The surface covered by the nanobody on VP2494, a bacterial protein of the UPF0231 family, had two main parts. One was a set of β-strands bearing nonpolar side chains among polar and acidic neighbours. The other was a loop rich in aromatic residues.

Target sequence: MEFEFIRNTLMGEYYVKCSMGHEIVGRWLQEEIGKDPTMIAQVEALIDKAFSLPSQEHTLTGTEISLMIQGDEVLVQENALSHDYDVEMESEFDFYDAESTASCGIEDFVALIEQWKDFLNI

Starting nanobody: QVQLVESGGGLVQAGDSLRLACAASGIISFILAMGWFRQAPGKEREYIARIETLGDKTYYADSVKGRYTISRDNAKNTAYLQMNSLKPEDTANYYCAARVIYTSGGPRHEDVYWGQGTQVTVSS

Predicted structure:
Amino acid sequence: MEFEFIRNTLMGEYYVKCSMGHEIVGRWLQEEIGKDPTMIAQVEALIDKAFSLPSQEHTLTGTEISLMIQGDEVLVQENALSHDYDVEMESEFDFYDAESTASCGIEDFVALIEQWKDFLNI
Amino acid sequence: QVQLVESGGGLVQAGDSLRLACAASGIISFILAMGWFRQAPGKEREYIARIETLGDKTYYADSVKGRYTISRDNAKNTAYLQMNSLKPEDTANYYCAARVIYTSGGPRHEDVYWGQGTQVTVSS
């Protein structure tokens, strides 16, 4: 997983870009975590729990995008659709696209969070 | 290379209950979902139920809603299908499937793995 942080100094805005197949990780970081030190601390606490208890599932539920860590793997996934009436077709089972879910190794994820904090000067 | 092994099939009478298990093994990056399908002789394969790993969200086909319950045990990489109030029309080969995601070393990659099936026969 590769990533880039972009600051728009004119507008005071920032953007997170992740490599192909990890676009939702960048969305999650930008939209669910942002610059909020409390949210960043929660992510770091989740990482610490995952290292301490690697066999357990460790989840941080977001408003639209959630994070789960188990062992040395990290999953980022959009929450279920607000319309819970589909899923009668086997195509639903086969259909998770790159816009809705991604996984990466925990080492890449820790690097992402550390470099995000550096970008934010915190 | 994920392998799925179903168990718990058998012959039962109408009104009985049965619990199927599907154990996943092999090299697994992350299981996104596990699900159950069935196929009766001369019929097309029918989707039954799915459980998503994130949030344990469950989905059911209308034909089994209220009678079947899907669950999972992450520690064993196993999904379960509890089938209650069984009817002769539930007679089929029951297949487990798992959707797995891989992202190591390149672009996102997904595979769907299937078990070999377990027979459920419901006599009247």

Both chains are numbered sequentially, without an antibody numbering scheme. All structures and binding effects described here were computed, and would need confirming by experiment.

At the start, the binder's F30 and L54 lay on the strands, around the target's M68, L75 and Q77. Its A33, F37, A97, R99 and V112 gathered around the target's loop residue F93, and its R72 formed a salt bridge with the target's E57. Each trial made a pair of swaps in the running best, initially this design.

## Trial 1: S29T+F30N

Both swaps fell in CDR1, where S29 grazed the target's E73 and S103, and F30 rested on its M68, E73, V74 and L75. For the binder carrying S29T+F30N, association was predicted to be less favorable than for the running best. No reliable pose emerged, and the pair was dropped. A small polar amide would cover that largely nonpolar patch poorly, although the effect of F30N could not be separated from that of S29T.

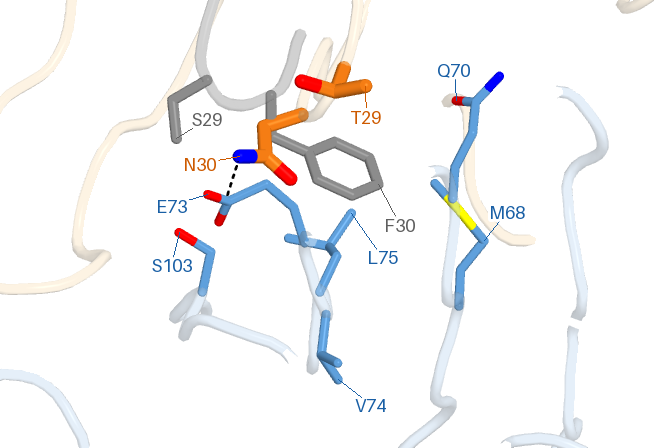
Binder swaps F30N and S29T near the target's M68, E73, V74 and L75, with old side chains gray, new ones orange and target residues blue. Only one of the repeated predictions is pictured each time, with dashes for its possible hydrogen bonds; a bond that most other predictions lack is treated as absent in the text.

## Trial 2: G55L+R99K

G55 in CDR2 had no lasting contact. R99 in CDR3 lay against the target's F93 and Y96 and hydrogen-bonded to their backbone. One would expect the G55L+R99K variant to bind more tightly, and it became the running best.

L55 reached the target's N79, while K99 kept the contact and backbone bond with F93 but released Y96. The binder's R50 gained a hydrogen bond to Y96, and its T53 left the target's M68. Leucine may have supplied surface that glycine lacked, with lysine preserving the positive charge, but neither swap was tested alone.

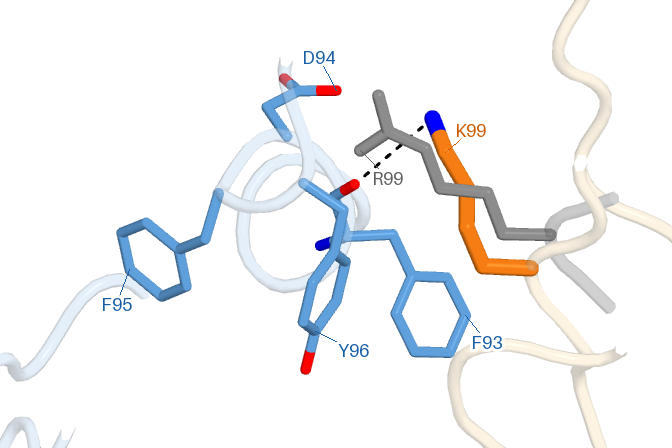
Binder swap R99K beside the target's F93, D94, F95 and Y96.

## Trial 3: L54P+E110P

L54 in CDR2 sat on the target's S66, L67, M68 and Q77, whereas E110 in CDR3 only brushed its Y96 and D97. When L54P+E110P was introduced, predicted binding was greatly weakened, and the swaps were discarded. The complex could not be modelled with confidence. Proline restricts the backbone and removes its hydrogen-bond donor, so either loop may have been distorted.

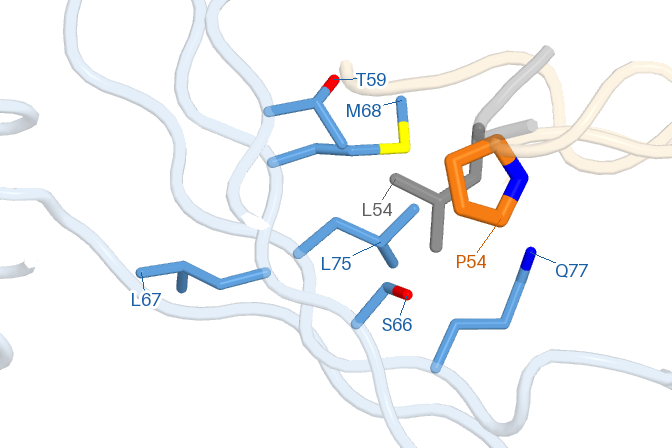
Binder swap L54P with the target's S66, L67, M68 and Q77.

## Trial 4: L54F+I101F

These swaps put aromatic rings in place of L54, on its strand site, and CDR3's I101, which touched the target's A102. Association of the L54F+I101F binder was computed to be disfavored, so the running best stood. With no dependable pose, crowding by either of the larger side chains was only a conjecture.

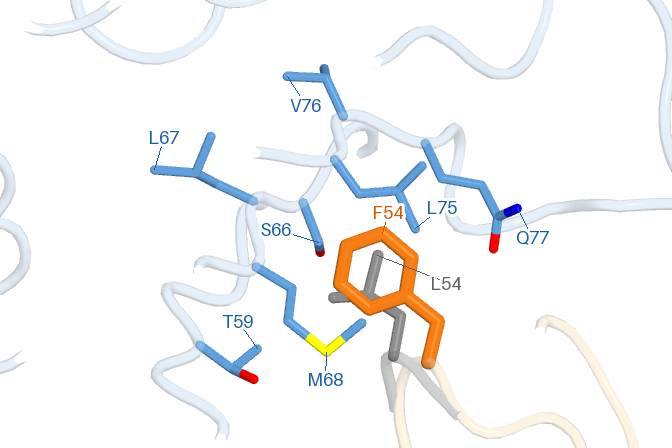
Binder swap L54F among the target's S66, M68, L75 and Q77.

## Trial 5: L54G+V112L

This pair removed the side chain of L54 from the strands and enlarged V112, a CDR3 neighbour of the target's F93. The L54G+V112L variant would be expected to bind about as tightly as the running best, and was not adopted.

The binder shifted. The backbone of G54 hydrogen-bonded to the target's E57, and L112 touched its E92 and F93. The binder's I27 reached the target's Q70, and F30 exchanged V74 for E57 and I69, while L32 and A33 lost the target's T101 and Y96, respectively. The new contacts perhaps compensated for the old, so the result did not show that leucine was dispensable in the original pose.

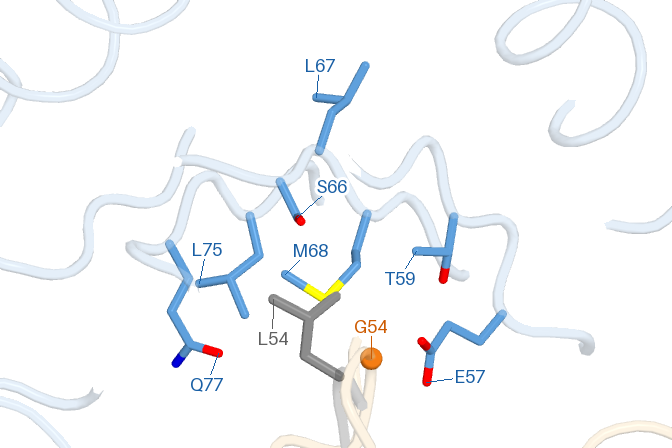
Binder swap L54G with the target's E57, S66, M68 and Q77.

## Trial 6: Y59H+I101F

The binder's Y59, in CDR2, leaned on the target's S82, and its I101 on the target's A102. With Y59H+I101F introduced, modelled binding was essentially unchanged, and the running best was retained.

F101 spread across the target's L75, Y96, T101, A102 and S103, but H59 merely skimmed its E92. The binder's L32 lost the target's T101, and A33 and R50 lost their links to Y96. The ring apparently fitted, but may have displaced other contacts. Its acceptance here also cast suspicion on L54F in trial 4.

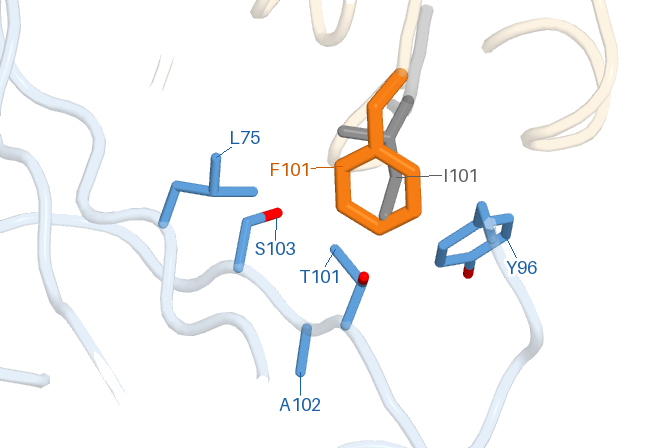
Binder swap I101F among the target's L75, Y96, T101, A102 and S103.

## Trial 7: L55Q+Y59H

L55 and Y59 met the same target loop, at N79 and S82, respectively. For the binder carrying L55Q+Y59H, the prediction was a less favorable association, and it was set aside. No trustworthy pose was obtained. Since Y59H had appeared in a neutral pair, the loss of nonpolar surface at position 55 was the likelier cause, unless I101F had masked a cost in trial 6.

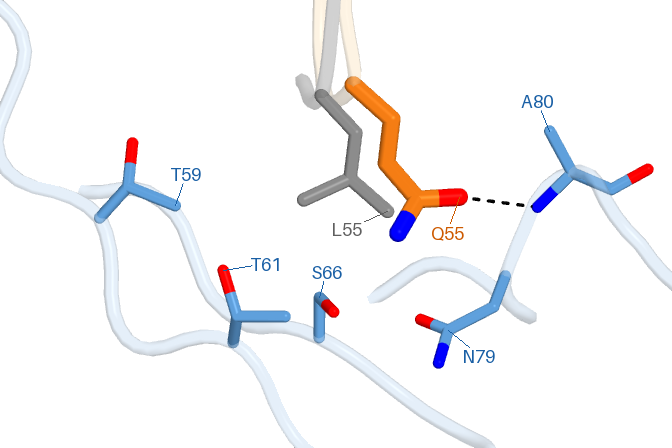
Binder swap L55Q near the target's T61, N79 and A80.

## Trial 8: L54Y+K57L

Both swaps lay in CDR2, where L54 covered the strand site around the target's M68 and K57 had marginal contact with its N79 and A80. One would expect the L54Y+K57L variant to bind far more weakly, and it was not kept. Its placement was too uncertain to reveal a cause. Tyrosine's bulk and hydroxyl might have suited the leucine site poorly, but K57L could also have contributed.

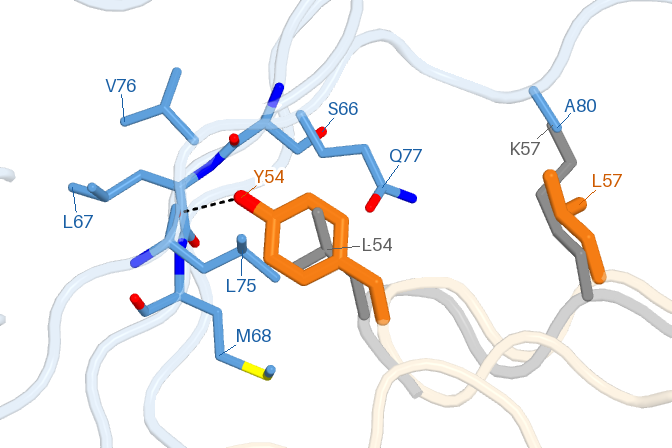
Binder swaps L54Y and K57L with the target's S66, M68, Q77 and A80.

## Trial 9: T103N+V112S

In CDR3, T103 touched and hydrogen-bonded to the target's S103, while V112 adjoined its F93. Introducing T103N+V112S left predicted binding about the same, and the running best stayed.

N103 made only glancing contact with the target's E73, S103, C104 and G105, and S112 scarcely reached F93. The contacts did not explain why this loosening cost so little; both positions may have contributed only modestly in this design.

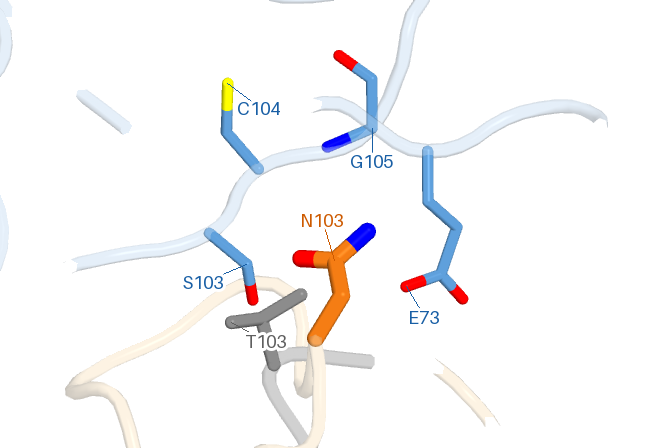
Binder swap T103N beside the target's E73, S103, C104 and G105.

## Trial 10: L54F+T103S

The binder's L54, lying between the target's S66, M68 and Q77, was enlarged, and its T103, bonded to the target's S103, lost a methyl group. Association was predicted to be disfavored for L54F+T103S, which was passed over.

F54 kept leucine's partners and added the target's L75. The new serine still touched the target's S103 and hydrogen-bonded to its E73 and the backbone of C104. The binder's T53 regained M68, while R50 lost its bond to Y96. These mostly richer contacts did not account for the decline. Both pairs containing L54F had now fared worse, suggesting a cost to the ring despite its reach.

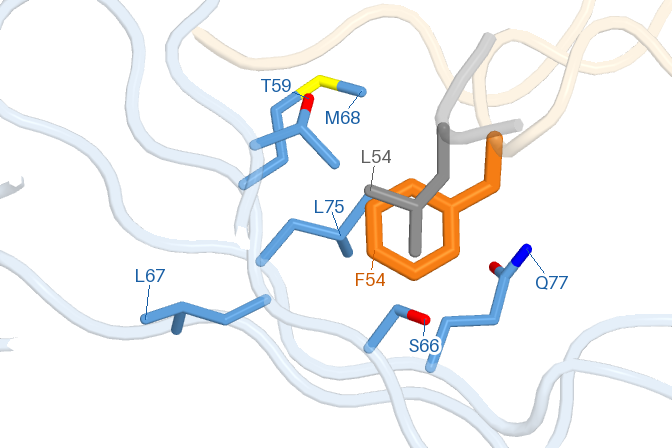
Binder swap L54F with the target's S66, L67, M68, L75 and Q77.

## Trial 11: L54S+R108K

Alongside the strand contact L54, this trial changed R108 in CDR3, which lay on the target's D97 and A98 and hydrogen-bonded to the backbone of its Y96, D97 and T101. The L54S+R108K variant would be expected to bind much more weakly, and was abandoned.

No convincing pose was found. Lysine keeps arginine's charge but lacks the flat guanidinium group that can bridge several backbone carbonyls. Serine also gave up leucine's nonpolar surface, so both losses may have mattered.

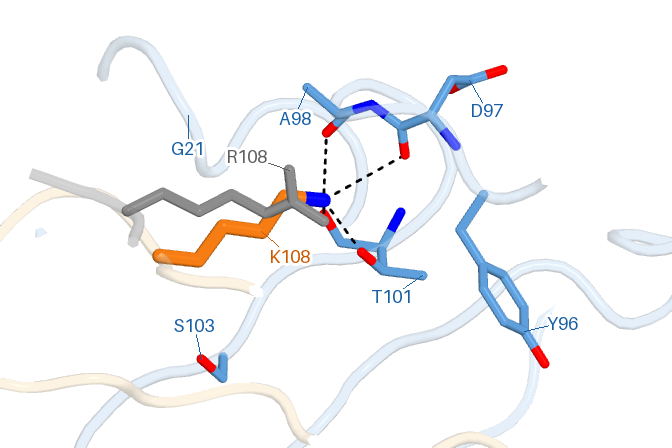
Binder swap R108K near the target's Y96, D97, A98 and T101.

## Trial 12: K57I+E110L

Both charged binder residues were peripheral, K57 just reaching the target's N79 and A80, and E110 its Y96 and D97. When K57I+E110L was introduced, computed binding improved, and this became the running best.

I57 settled on the target's A80, while L110 only grazed its T101. The binder's F30, E52 and T103 gained the target's S103, L81 and C104, respectively. Its Y47 left the target's E92, and R50 and E52 lost their hydrogen bonds to Y96. A nonpolar partner for alanine may have helped, as may removing a glutamate near the acidic D97.

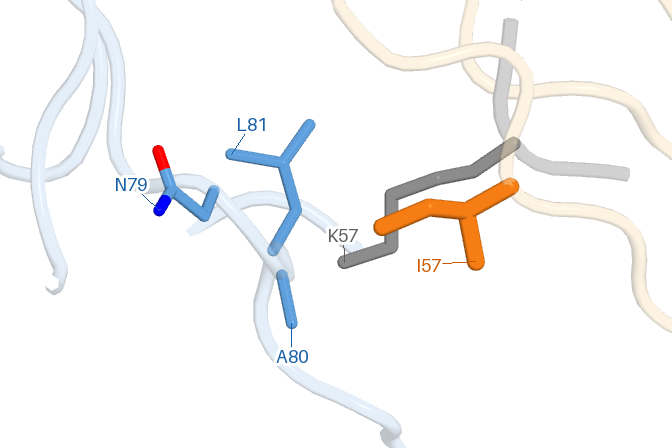
Binder swap K57I beside the target's N79, A80 and L81.

## Trial 13: F30D+R108Q

F30 now covered the target's M68, E73, V74, L75 and S103. R108 touched the target's G21 and A98 and bonded to their backbone and that of T101. For the binder carrying F30D+R108Q, association was predicted to be strongly disfavored, and neither swap was kept.

D30 placed a negative charge near the target's E73. Q108 bonded to the backbone of the target's G21 and S103 and touched its H22 and A102. The binder's S29 lost a hydrogen bond to E73, E52 moved from the target's L81 back to Y96, and L54 traded Q77 for L67. Repulsion, the missing ring and the lost guanidinium were all plausible causes.

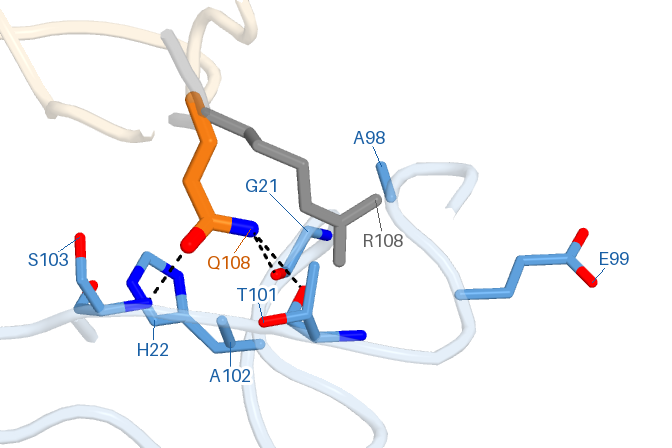
Binder swap R108Q among the target's G21, H22, A98, T101 and S103.

## Trial 14: I28E+I57L

I28 in CDR1 lay at the fringe of the target's E73, and I57 rested on its A80. One would expect the I28E+I57L variant to bind more weakly, so the running best remained.

L57 preserved the A80 contact, and E28 stayed marginal. However, the binder's S29 lost its bond to E73, and its T103 left the target's E73 and C104. The losses clustered around E73, hinting that the added acid mattered more than the exchange of isomers.

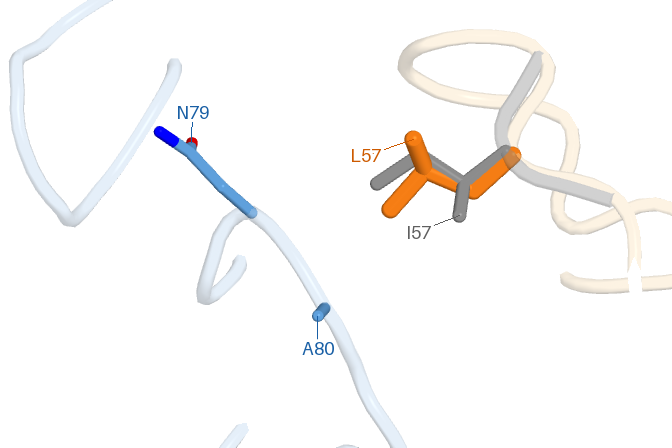
Binder swap I57L next to the target's N79 and A80.

## Trial 15: S29Y+V112A

The binder's S29 hydrogen-bonded to the target's E73, and its V112 flanked the target's F93. With S29Y+V112A introduced, modelled binding was weakened, and the pair was rejected.

Y29 lay against E73 without the hydrogen bond, A112 hardly reached F93, and the binder's T103 lost its hold on the target's S103. Because a small residue at position 112 had been tolerated in trial 9, the bulky tyrosine was the more likely cause.

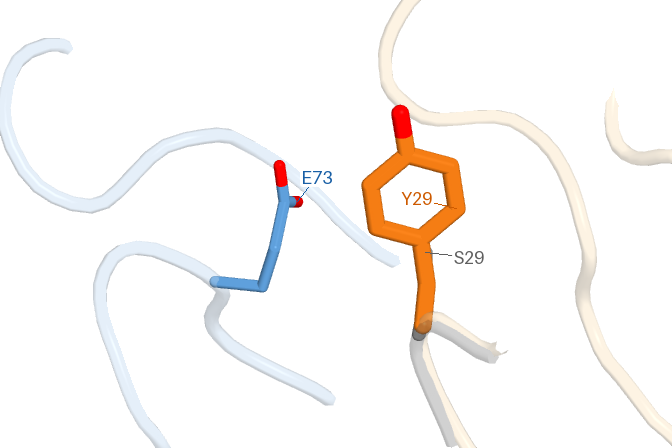
Binder swap S29Y beside the target's E73.

## Trial 16: A33V+G105D

A33 in CDR1 by now had only slight contact with the target's F93, and the binder's G105 in CDR3 had no steady partner. Association of the A33V+G105D binder was predicted to be favored, making it the running best.

V33 pressed against F93. The binder's I101 gained the target's T101, and the backbones of its T103 and S104 hydrogen-bonded to the target's S103 and H22, respectively, although T103 no longer lay against E73. D105 came close to the target's like-charged D108. Better filling beside F93, or a resettled CDR3, may have outweighed that repulsion.

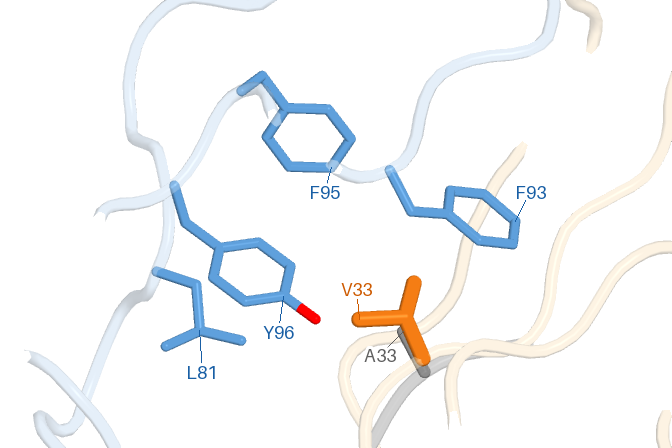
Binder swap A33V with the target's L81, F93, F95 and Y96.

## What the target wanted

The overall best design came from trial 16 and carried A33V, G55L, K57I, R99K, G105D and E110L. It was predicted to bind far better than the start, with moderate confidence in the modelled interface.

Final nanobody: QVQLVESGGGLVQAGDSLRLACAASGIISFILVMGWFRQAPGKEREYIARIETLLDITYYADSVKGRYTISRDNAKNTAYLQMNSLKPEDTANYYCAAKVIYTSDGPRHLDVYWGQGTQVTVSS

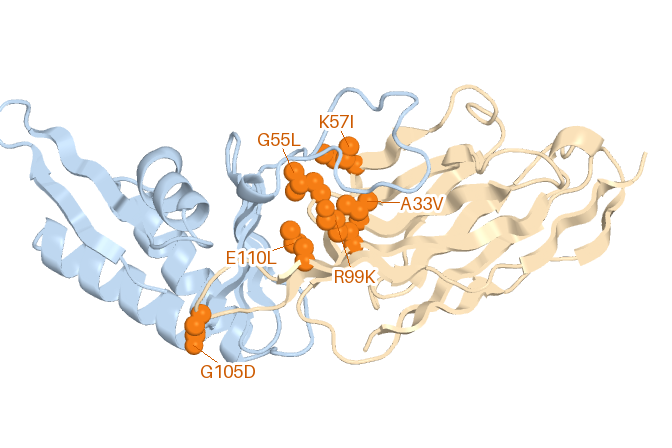
The whole final complex, with the target pale blue, the binder pale orange and side chains differing from the start as orange spheres.

The predictions favored nonpolar cover on the strands, with the binder's F30 over the target's M68 and L75, and its L54 between S66, M68 and Q77. They also favored aliphatic residues at binder positions 55 and 57, facing the target's N79 and A80. The target's F93 was enclosed by the binder's V33, F37, A97, K99 and V112, of which position 112 seemed the least demanding among those varied.

Polar groups complemented this cover. The binder's small hydroxyl residues S29 and T103 bonded to the target's E73, while its R72, K99 and R108 formed salt bridges with the target's E57, D94 and E23, respectively. R108 also bonded to the target's backbone.

Since every swap came with a partner, the cautions remained inferences. The predictions argued against acids near the target's E73, bulk at binder position 29, small polar residues at 30, rings or serine at 54, and replacement of R108. They did not exclude every added acid, and they did not consistently reward a larger spread of contacts.